Designing a minibinder against a lasso peptide biosynthesis B2 protein

How can a small protein cover a greasy surface while accommodating the charges around it? That is the problem posed by this site on the lasso peptide biosynthesis B2 protein from a Planctomycetota bacterium, where largely nonpolar strands are bordered by helices and loops bearing arginines.

Target sequence: MRRLLLRAHVWWIACLIPLLDRVLPLRGMLWALTPSRWWQPYHGVPPEAIGEAVRRRLARPRQMKRRACLREGLTLFHFLCLAGLEPELHFAVFPAEPAPRPMHAHCWVTLAGVPCSAPAQPPCAEMMRHSRSTGVTLVTRP

Starting binder, 63 residues: SKEEITKLVIKQLIEIGKNNPRLRGLYRALVKKGLSEEEIAYKLFEFMQSPNFDTFSKLLEKN

All structures and binding changes here come from computer prediction, and none is measured in the lab. Each trial mutates the binder and is compared with the baseline, the best design up to that point.

Does the p.Phe45Trp + p.Glu46Lys variant gain or lose predicted affinity? It loses affinity. In the binder's third helix, Phe45 lies against target Phe91, Val93 and Met127, while Glu46 forms a salt bridge with target Arg27. The variant docks differently, with Trp45 on target Val93, Ala96 and Ala125, and Lys46 by target Pro98. Either the larger ring or the reversed charge could be responsible.

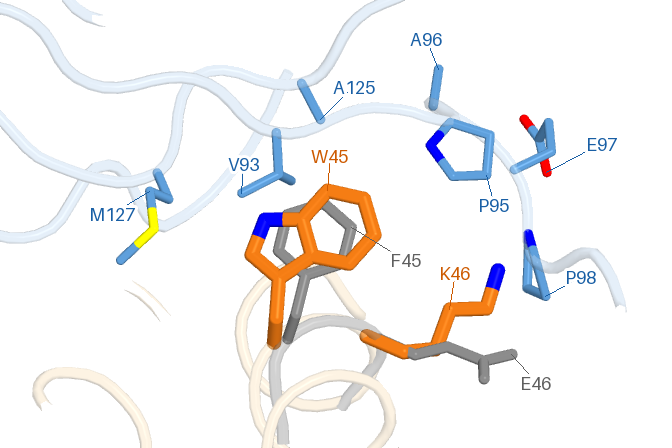
The old binder is overlaid on the p.Phe45Trp + p.Glu46Lys pose near target Val93, Pro98 and Ala125, with old side chains gray, new ones orange and target residues blue. Throughout, dashed lines are the polar contacts of just the one model drawn; the discussion ignores those that don't recur across predictions.

Is p.Val9Phe + p.Asn63Met a help or a hindrance to modelled binding? A major hindrance: the variant cannot be placed reliably on the target. Val9, in the first helix, fits against target Val93, Pro95 and Ala125, where a phenyl ring may be too bulky. The terminal Asn63 has no stable contact to lose, though its replacement could also contribute.

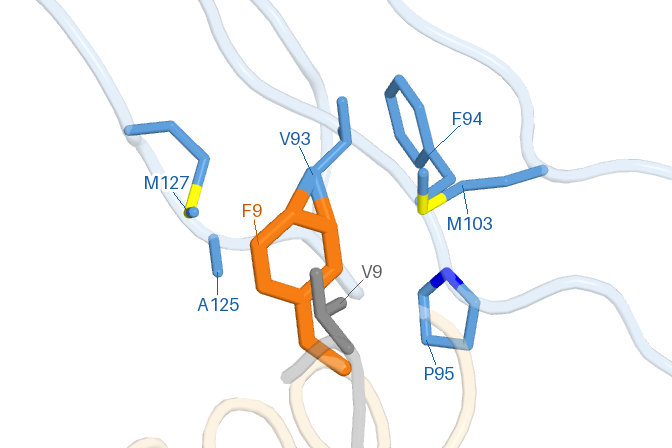
Here p.Val9Phe is shown with target Val93, Pro95 and Ala125.

Would p.Gln49Ala + p.Asp54Arg be worth keeping? Not especially; predicted binding barely changes, and the baseline stands. Ala49, in the third helix, touches target Leu26 just as glutamine does. In the binder's long C-terminal loop, Arg54 gives up the salt bridge from Asp54 to target Arg66, which suggests that this pairing contributes little.

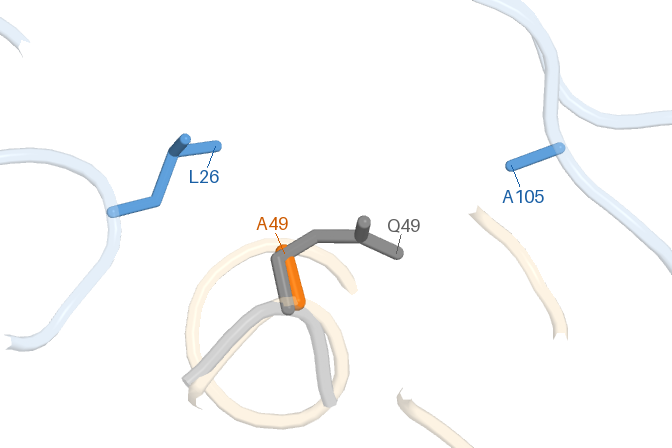
This view shows p.Gln49Ala with target Leu26 and Ala105.

In the model, does p.Thr6Leu + p.Lys62Ile tighten or loosen the complex? It tightens it, and both mutations enter the baseline. In the first helix, Leu6 rests on target Ala125, which threonine only grazes. Near the end of the loop, Lys62 has no lasting contact, whereas Ile62 settles among target Cys69, Leu70, Phe91, Ala105, His106 and Cys107. Binder Glu61 also gains a backbone hydrogen bond to target Ala105. Filling a largely nonpolar pocket plausibly anchors the loop, although the two mutations share the credit.

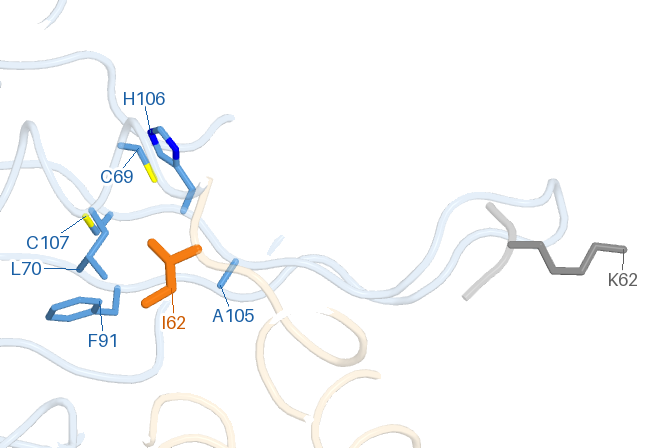
The two designs are overlaid at p.Lys62Ile, beside target Leu70, Phe91, Ala105 and Cys107.

Is the p.Ser50Thr + p.Phe53Lys + p.Leu60Val variant predicted to hold on as well as the baseline? Yes, and even better, so all three loop mutations are carried forward. Thr50 brushes target Pro25, and position 53 stays clear of the target. Val60 keeps leucine's contacts with target Met103 and His104 but releases Val93 and Ala105, while binder Ile62 and Asn63 gain hydrogen bonds with target Arg67. A smaller residue at 60 may let the loop's end seat better.

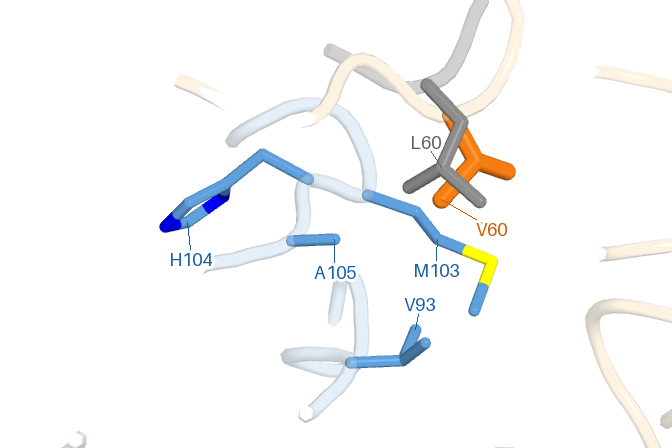
Here p.Leu60Val appears with target Val93, Met103, His104 and Ala105.

Does predicted affinity rise or fall with p.Glu3Gln + p.Glu61Asn? It falls sharply, and no dependable binding mode emerges. Glu3, in the first helix, has no regular partner, but Glu61 forms a salt bridge with target Arg66 alongside its backbone bond to target Ala105. Neutral asparagine cannot supply that charge, making position 61 the likelier cause.

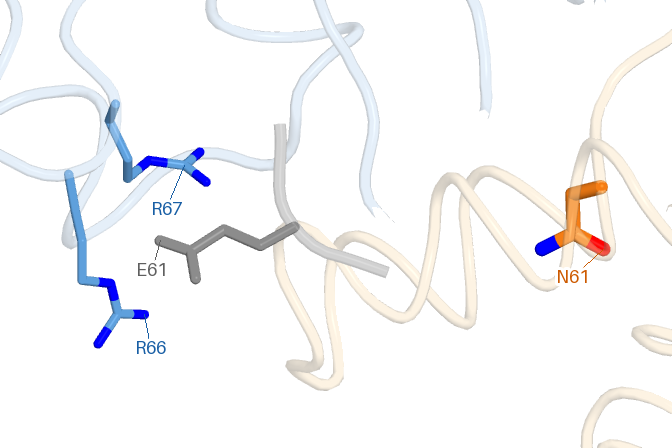
An overlay of the two designs shows p.Glu61Asn with target Arg66 and Arg67.

What is the verdict on p.Gln12Phe + p.Pro51Gln + p.Lys58Asp: help, hindrance or neither? A severe hindrance in the model, which cannot settle on a placement. Gln12, in the first helix, lies against target Pro95, Ala96 and Met103 and hydrogen-bonds to the Ala96 backbone, which a phenyl ring cannot do. Pro51 covers target Arg22 through Pro25 and probably stiffens the loop. Asp58 might relieve the repulsion between Lys58 and target Arg66, but any benefit is hidden.

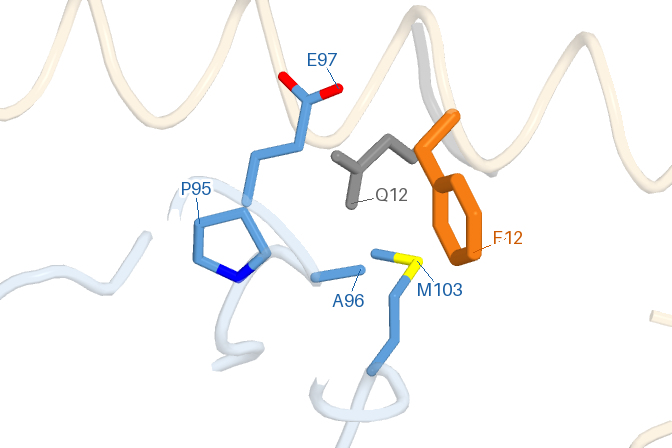
The overlaid designs show p.Gln12Phe beside target Pro95, Ala96 and Met103.

If p.Glu3Ile + p.Gln12Tyr + p.Leu13Trp were adopted, would it be worth keeping? No, predicted binding declines steeply. The first helix relocates: Ile3 meets target Asp21 and Leu70, while Tyr12 and Trp13 leave target Met103 for the area around Met127 and Leu138. The bond to target Ala96 disappears. Two large rings may simply not fit the original seat.

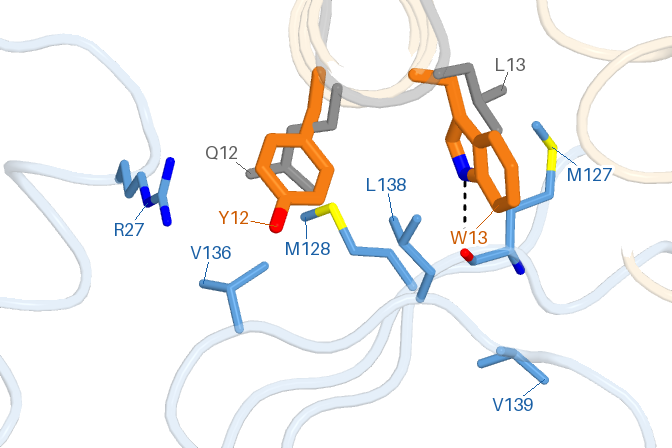
The two designs are superimposed at p.Gln12Tyr + p.Leu13Trp, with target Met127, Met128, Val136 and Leu138.

Does p.Glu46Lys + p.Glu61Phe make the modelled complex tighter or looser? Much looser. Lys46 puts a positive charge beside target Arg27, turning attraction into repulsion. Phe61 forfeits the salt bridge to target Arg66 and, as the binder shifts, enters the pocket that Ile62 fills in the baseline. Its new nonpolar contacts apparently cannot make up for the lost charge pairing.

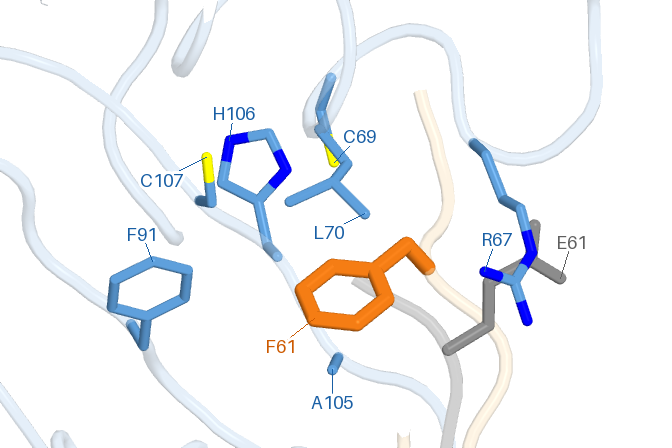
An overlay shows p.Glu61Phe among target Leu70, Phe91, Ala105 and Cys107.

Does the p.Leu13Pro + p.Tyr42Phe + p.Ile62Leu variant still hold the target as well? No, it is predicted to hold far less well, and in a different orientation. Pro13, a likely helix breaker, loses target Met103, and Leu62 leaves the pocket. In the third helix, Tyr42 lies on target Met127 and Leu138 through Thr140 and hydrogen-bonds to the Val139 backbone; Phe42 ends up near target Leu26 and Arg27. With so much disturbed, blame cannot be assigned.

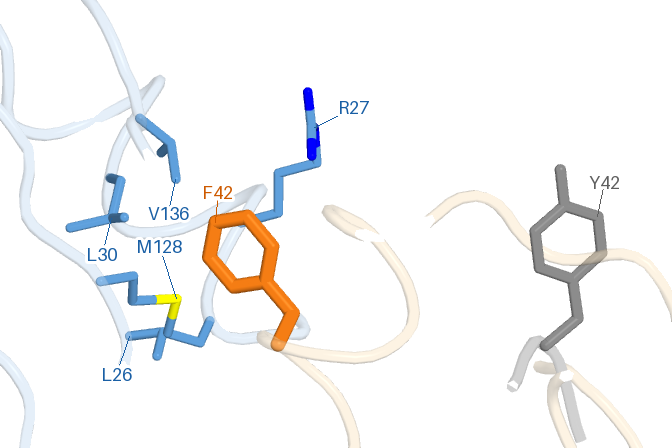
The superimposed designs show p.Tyr42Phe with target Leu26, Arg27 and Met128.

Is affinity expected to be gained or lost with p.Ile5Ala + p.Leu8Pro + p.Leu13Ile? Lost, by a wide margin. Within the first helix, Ala5 keeps target Pro123 and Cys124 but no longer reaches Pro95. Pro8 still touches target Pro95, and Ile13 adds target Met127 to Met103. These modest changes hardly explain the drop, though proline may strain the helix, and binder Ile62 also loses its bond to target Arg67.

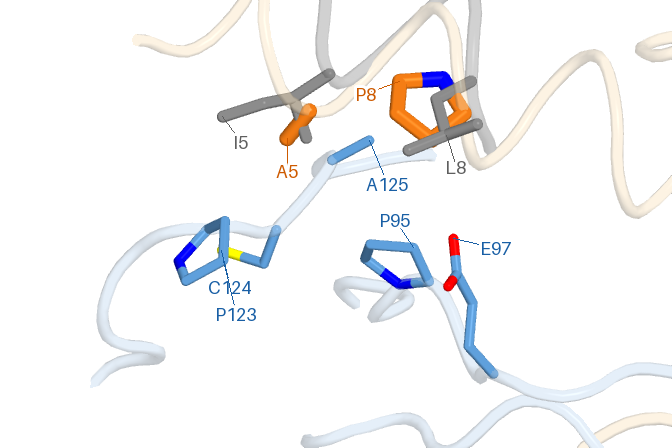
This view shows p.Ile5Ala + p.Leu8Pro with target Pro95, Pro123 and Cys124.

Does p.Tyr42Glu + p.Val60Leu + p.Glu61Ala help or hinder predicted binding? It hinders it greatly, leaving no trustworthy arrangement. Glu42 substitutes a charge for the ring covering target Met127 and Leu138, and Ala61 cannot pair with target Arg66. Leu60 restores a residue tolerated in earlier baselines, so the other two mutations are stronger suspects.

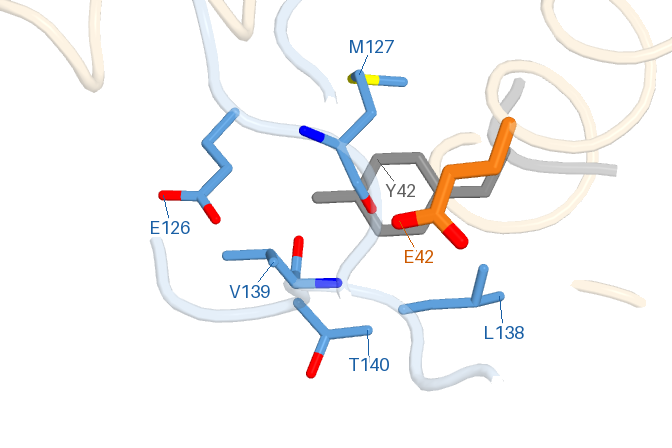
The overlay places p.Tyr42Glu beside target Met127, Leu138 and Val139.

Is p.Glu46Lys + p.Ile62Leu + p.Asn63Pro worth adopting? No, modelled binding declines drastically and the binder's position becomes uncertain. Lysine again replaces the acid facing target Arg27, and leucine reshapes the side chain in the pocket. Baseline Asn63 makes backbone hydrogen bonds with target Arg67, Ala68, Cys69 and Ala105, a network that proline, lacking an amide hydrogen, probably disrupts.

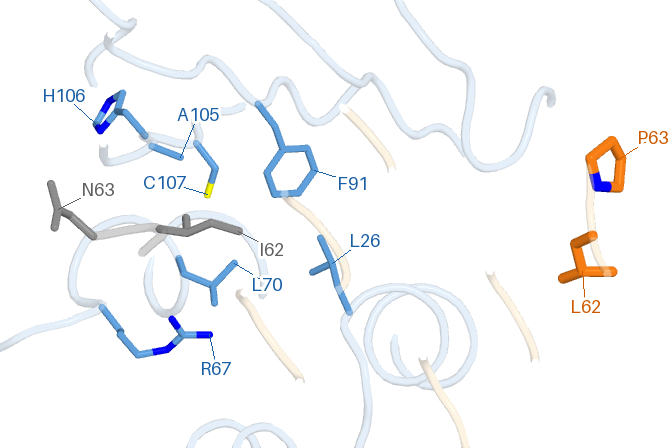
Here p.Ile62Leu + p.Asn63Pro is shown in overlay with target Arg67, Leu70, Phe91 and Ala105.

Does the computed complex tighten or loosen with p.Glu46Asp + p.Ile62Leu? It loosens. Asp46 preserves the salt bridge to target Arg27. Leu62 stays against target Leu70, Phe91 and Ala105 but exchanges Cys107 for His106. Both mutations are conservative, and the contacts hint only that the pocket is sensitive to where the side chain branches.

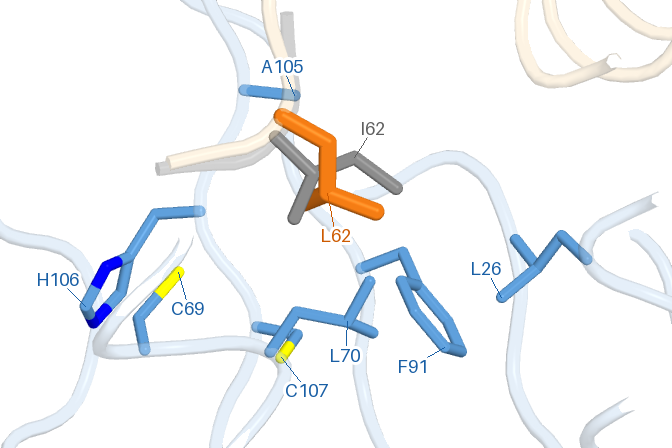
This close-up shows p.Ile62Leu with target Phe91, His106 and Cys107.

Is the predicted hold on the target maintained with p.Glu3Trp + p.Gln12Arg? No, it is far weaker. Trp3 gains a contact with target Arg141, but Arg12 retains only target Met103, losing Pro95, Ala96 and the hydrogen bond. Glutamine's length and amide seem well matched to this target loop, although the change at position 3 may also matter.

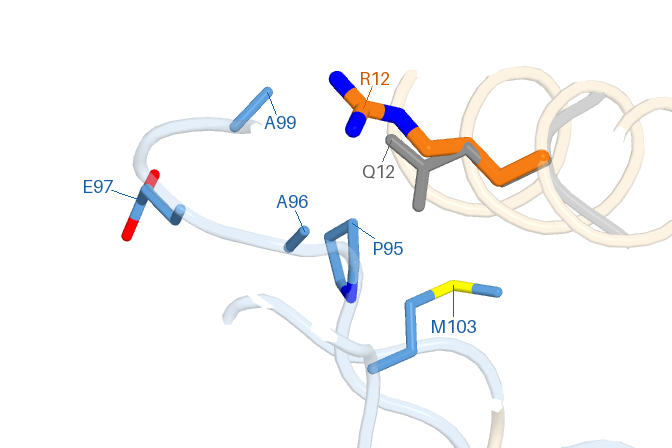
Here p.Gln12Arg is drawn with target Pro95, Ala96 and Met103.

Does the p.Ile5Thr + p.Leu8Lys + p.Glu46Asp variant gain or lose affinity in the model? It gains affinity and becomes the baseline. Thr5 still meets target Pro95, Pro123 and Cys124, Lys8 still lies on target Pro95, and Asp46 still pairs with target Arg27. Binder Val9 trades target Met127 for Met103. The contacts offer no clear reason for the gain; perhaps polar residues suit the edge of the first helix.

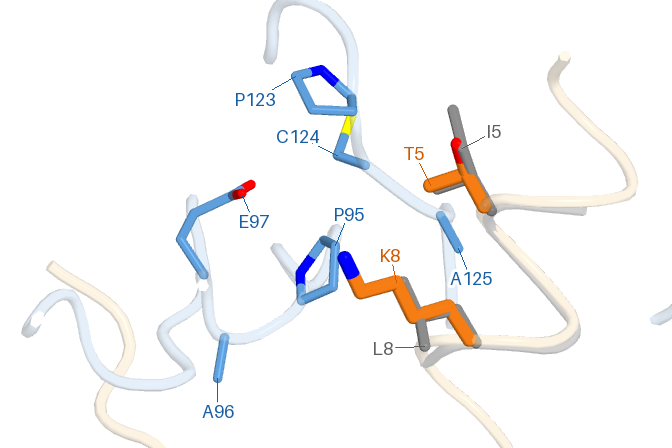
This view shows p.Ile5Thr + p.Leu8Lys near target Pro95, Glu97 and Pro123.

Would p.Tyr42Phe + p.Gln49Ile be a help, a hindrance or neither? A large hindrance to predicted binding. Phe42 remains on target Met127, Leu138 and Thr140 but, lacking a hydroxyl, loses the bond to Val139. Ile49 extends from target Leu26 to Arg27 and Met128, while binder Phe45 slips off target Val93 and Ala105. Both the missing hydroxyl and the rearranged third helix could contribute.

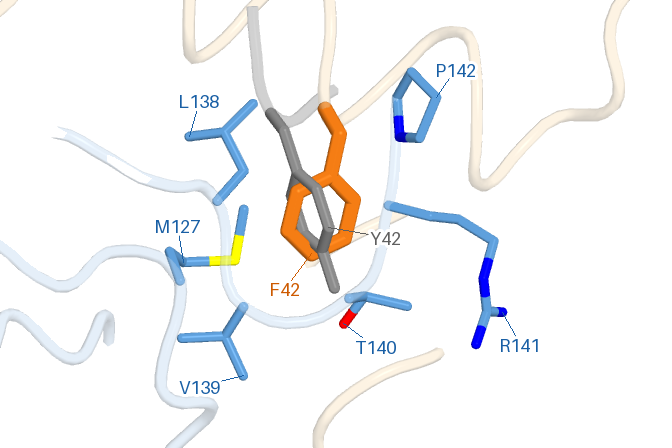
Here p.Tyr42Phe appears with target Met127, Leu138, Val139 and Thr140.

Would p.Leu13Phe + p.Tyr42Phe + p.Leu59Ala earn a place in the design? No, computed binding drops heavily. Phe13 spreads from target Met103 onto Val93 and Met127, and Ala59, previously a loop position without a partner, gains a backbone bond to target Met103. However, binder Lys58 loses its salt bridge to target Asp21, and Phe42 again lacks the bond to target Val139. That recurring loss implicates the hydroxyl without isolating it.

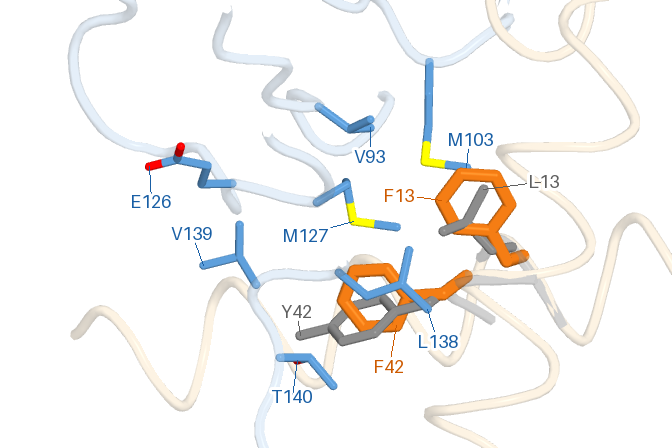
This close-up shows p.Tyr42Phe + p.Leu13Phe with target Val93, Met103, Met127 and Val139.

In the model, does p.Asp46Glu + p.Ile62Leu tighten or loosen the complex? It loosens it. Glu46 keeps the salt bridge to target Arg27, while Leu62 picks up target Cys69 but loses Cys107 and the hydrogen bond to Arg67. Since Leu62 fares worse with either acid at position 46, the pocket probably prefers isoleucine.

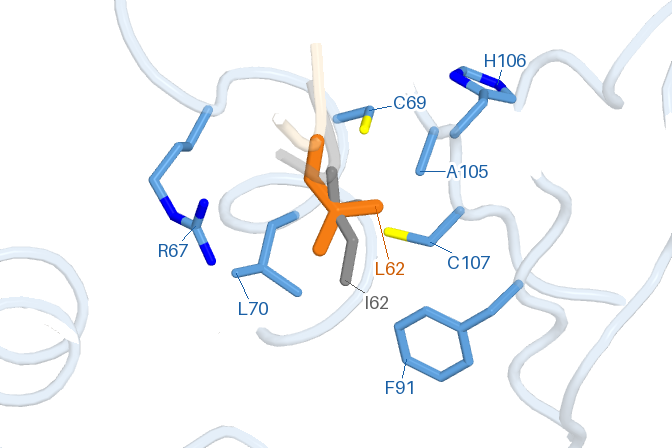
Here p.Ile62Leu is shown among target Arg67, Cys69, Phe91 and Cys107.

The best design overall carries p.Ile5Thr + p.Thr6Leu + p.Leu8Lys + p.Glu46Asp + p.Ser50Thr + p.Phe53Lys + p.Leu60Val + p.Lys62Ile. It is predicted to bind far better than the starting design, with a confidently modelled interface.

Final sequence: SKEETLKKVIKQLIEIGKNNPRLRGLYRALVKKGLSEEEIAYKLFDFMQTPNKDTFSKLVEIN

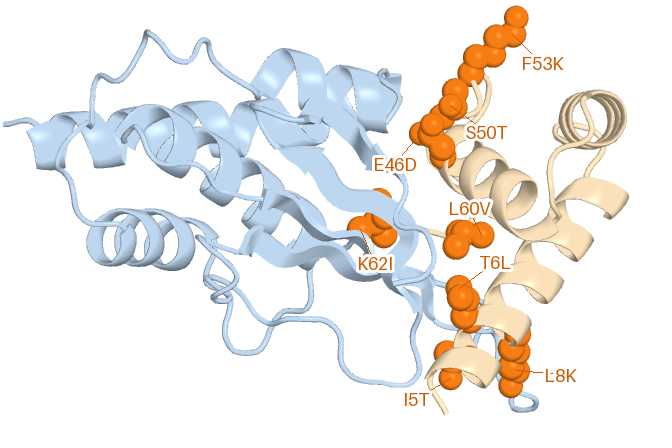
The whole final complex is shown with the target pale blue, the binder pale orange and side chains that differ from the start as orange spheres.

What does this target want from a binder? Because the mutations come in groups, the lessons for single positions are inferences. In the binder's loop, the predictions favor isoleucine at 62 for the pocket around target Phe91 and Cys107, a compact valine at 60, and glutamate at 61 facing target Arg66 and Arg67. The backbone at 61 to 63 should remain free to hydrogen-bond.

In the first helix, they favor leucine at 6 and 13, valine at 9, and glutamine at 12 to reach the target's Ala96 backbone, while positions 5 and 8 accept polar residues. In the third, they favor tyrosine at 42 for both ring and hydroxyl, phenylalanine at 45, and an acid at 46 opposite target Arg27.

The predictions argue against new prolines in the first helix or at the terminus, large rings at 9, 12 and 13, lysine at 46, leucine at 62, and removing the charge at 61. Extra nonpolar contact tends not to pay when it costs a hydrogen bond or moves the binder from its seat.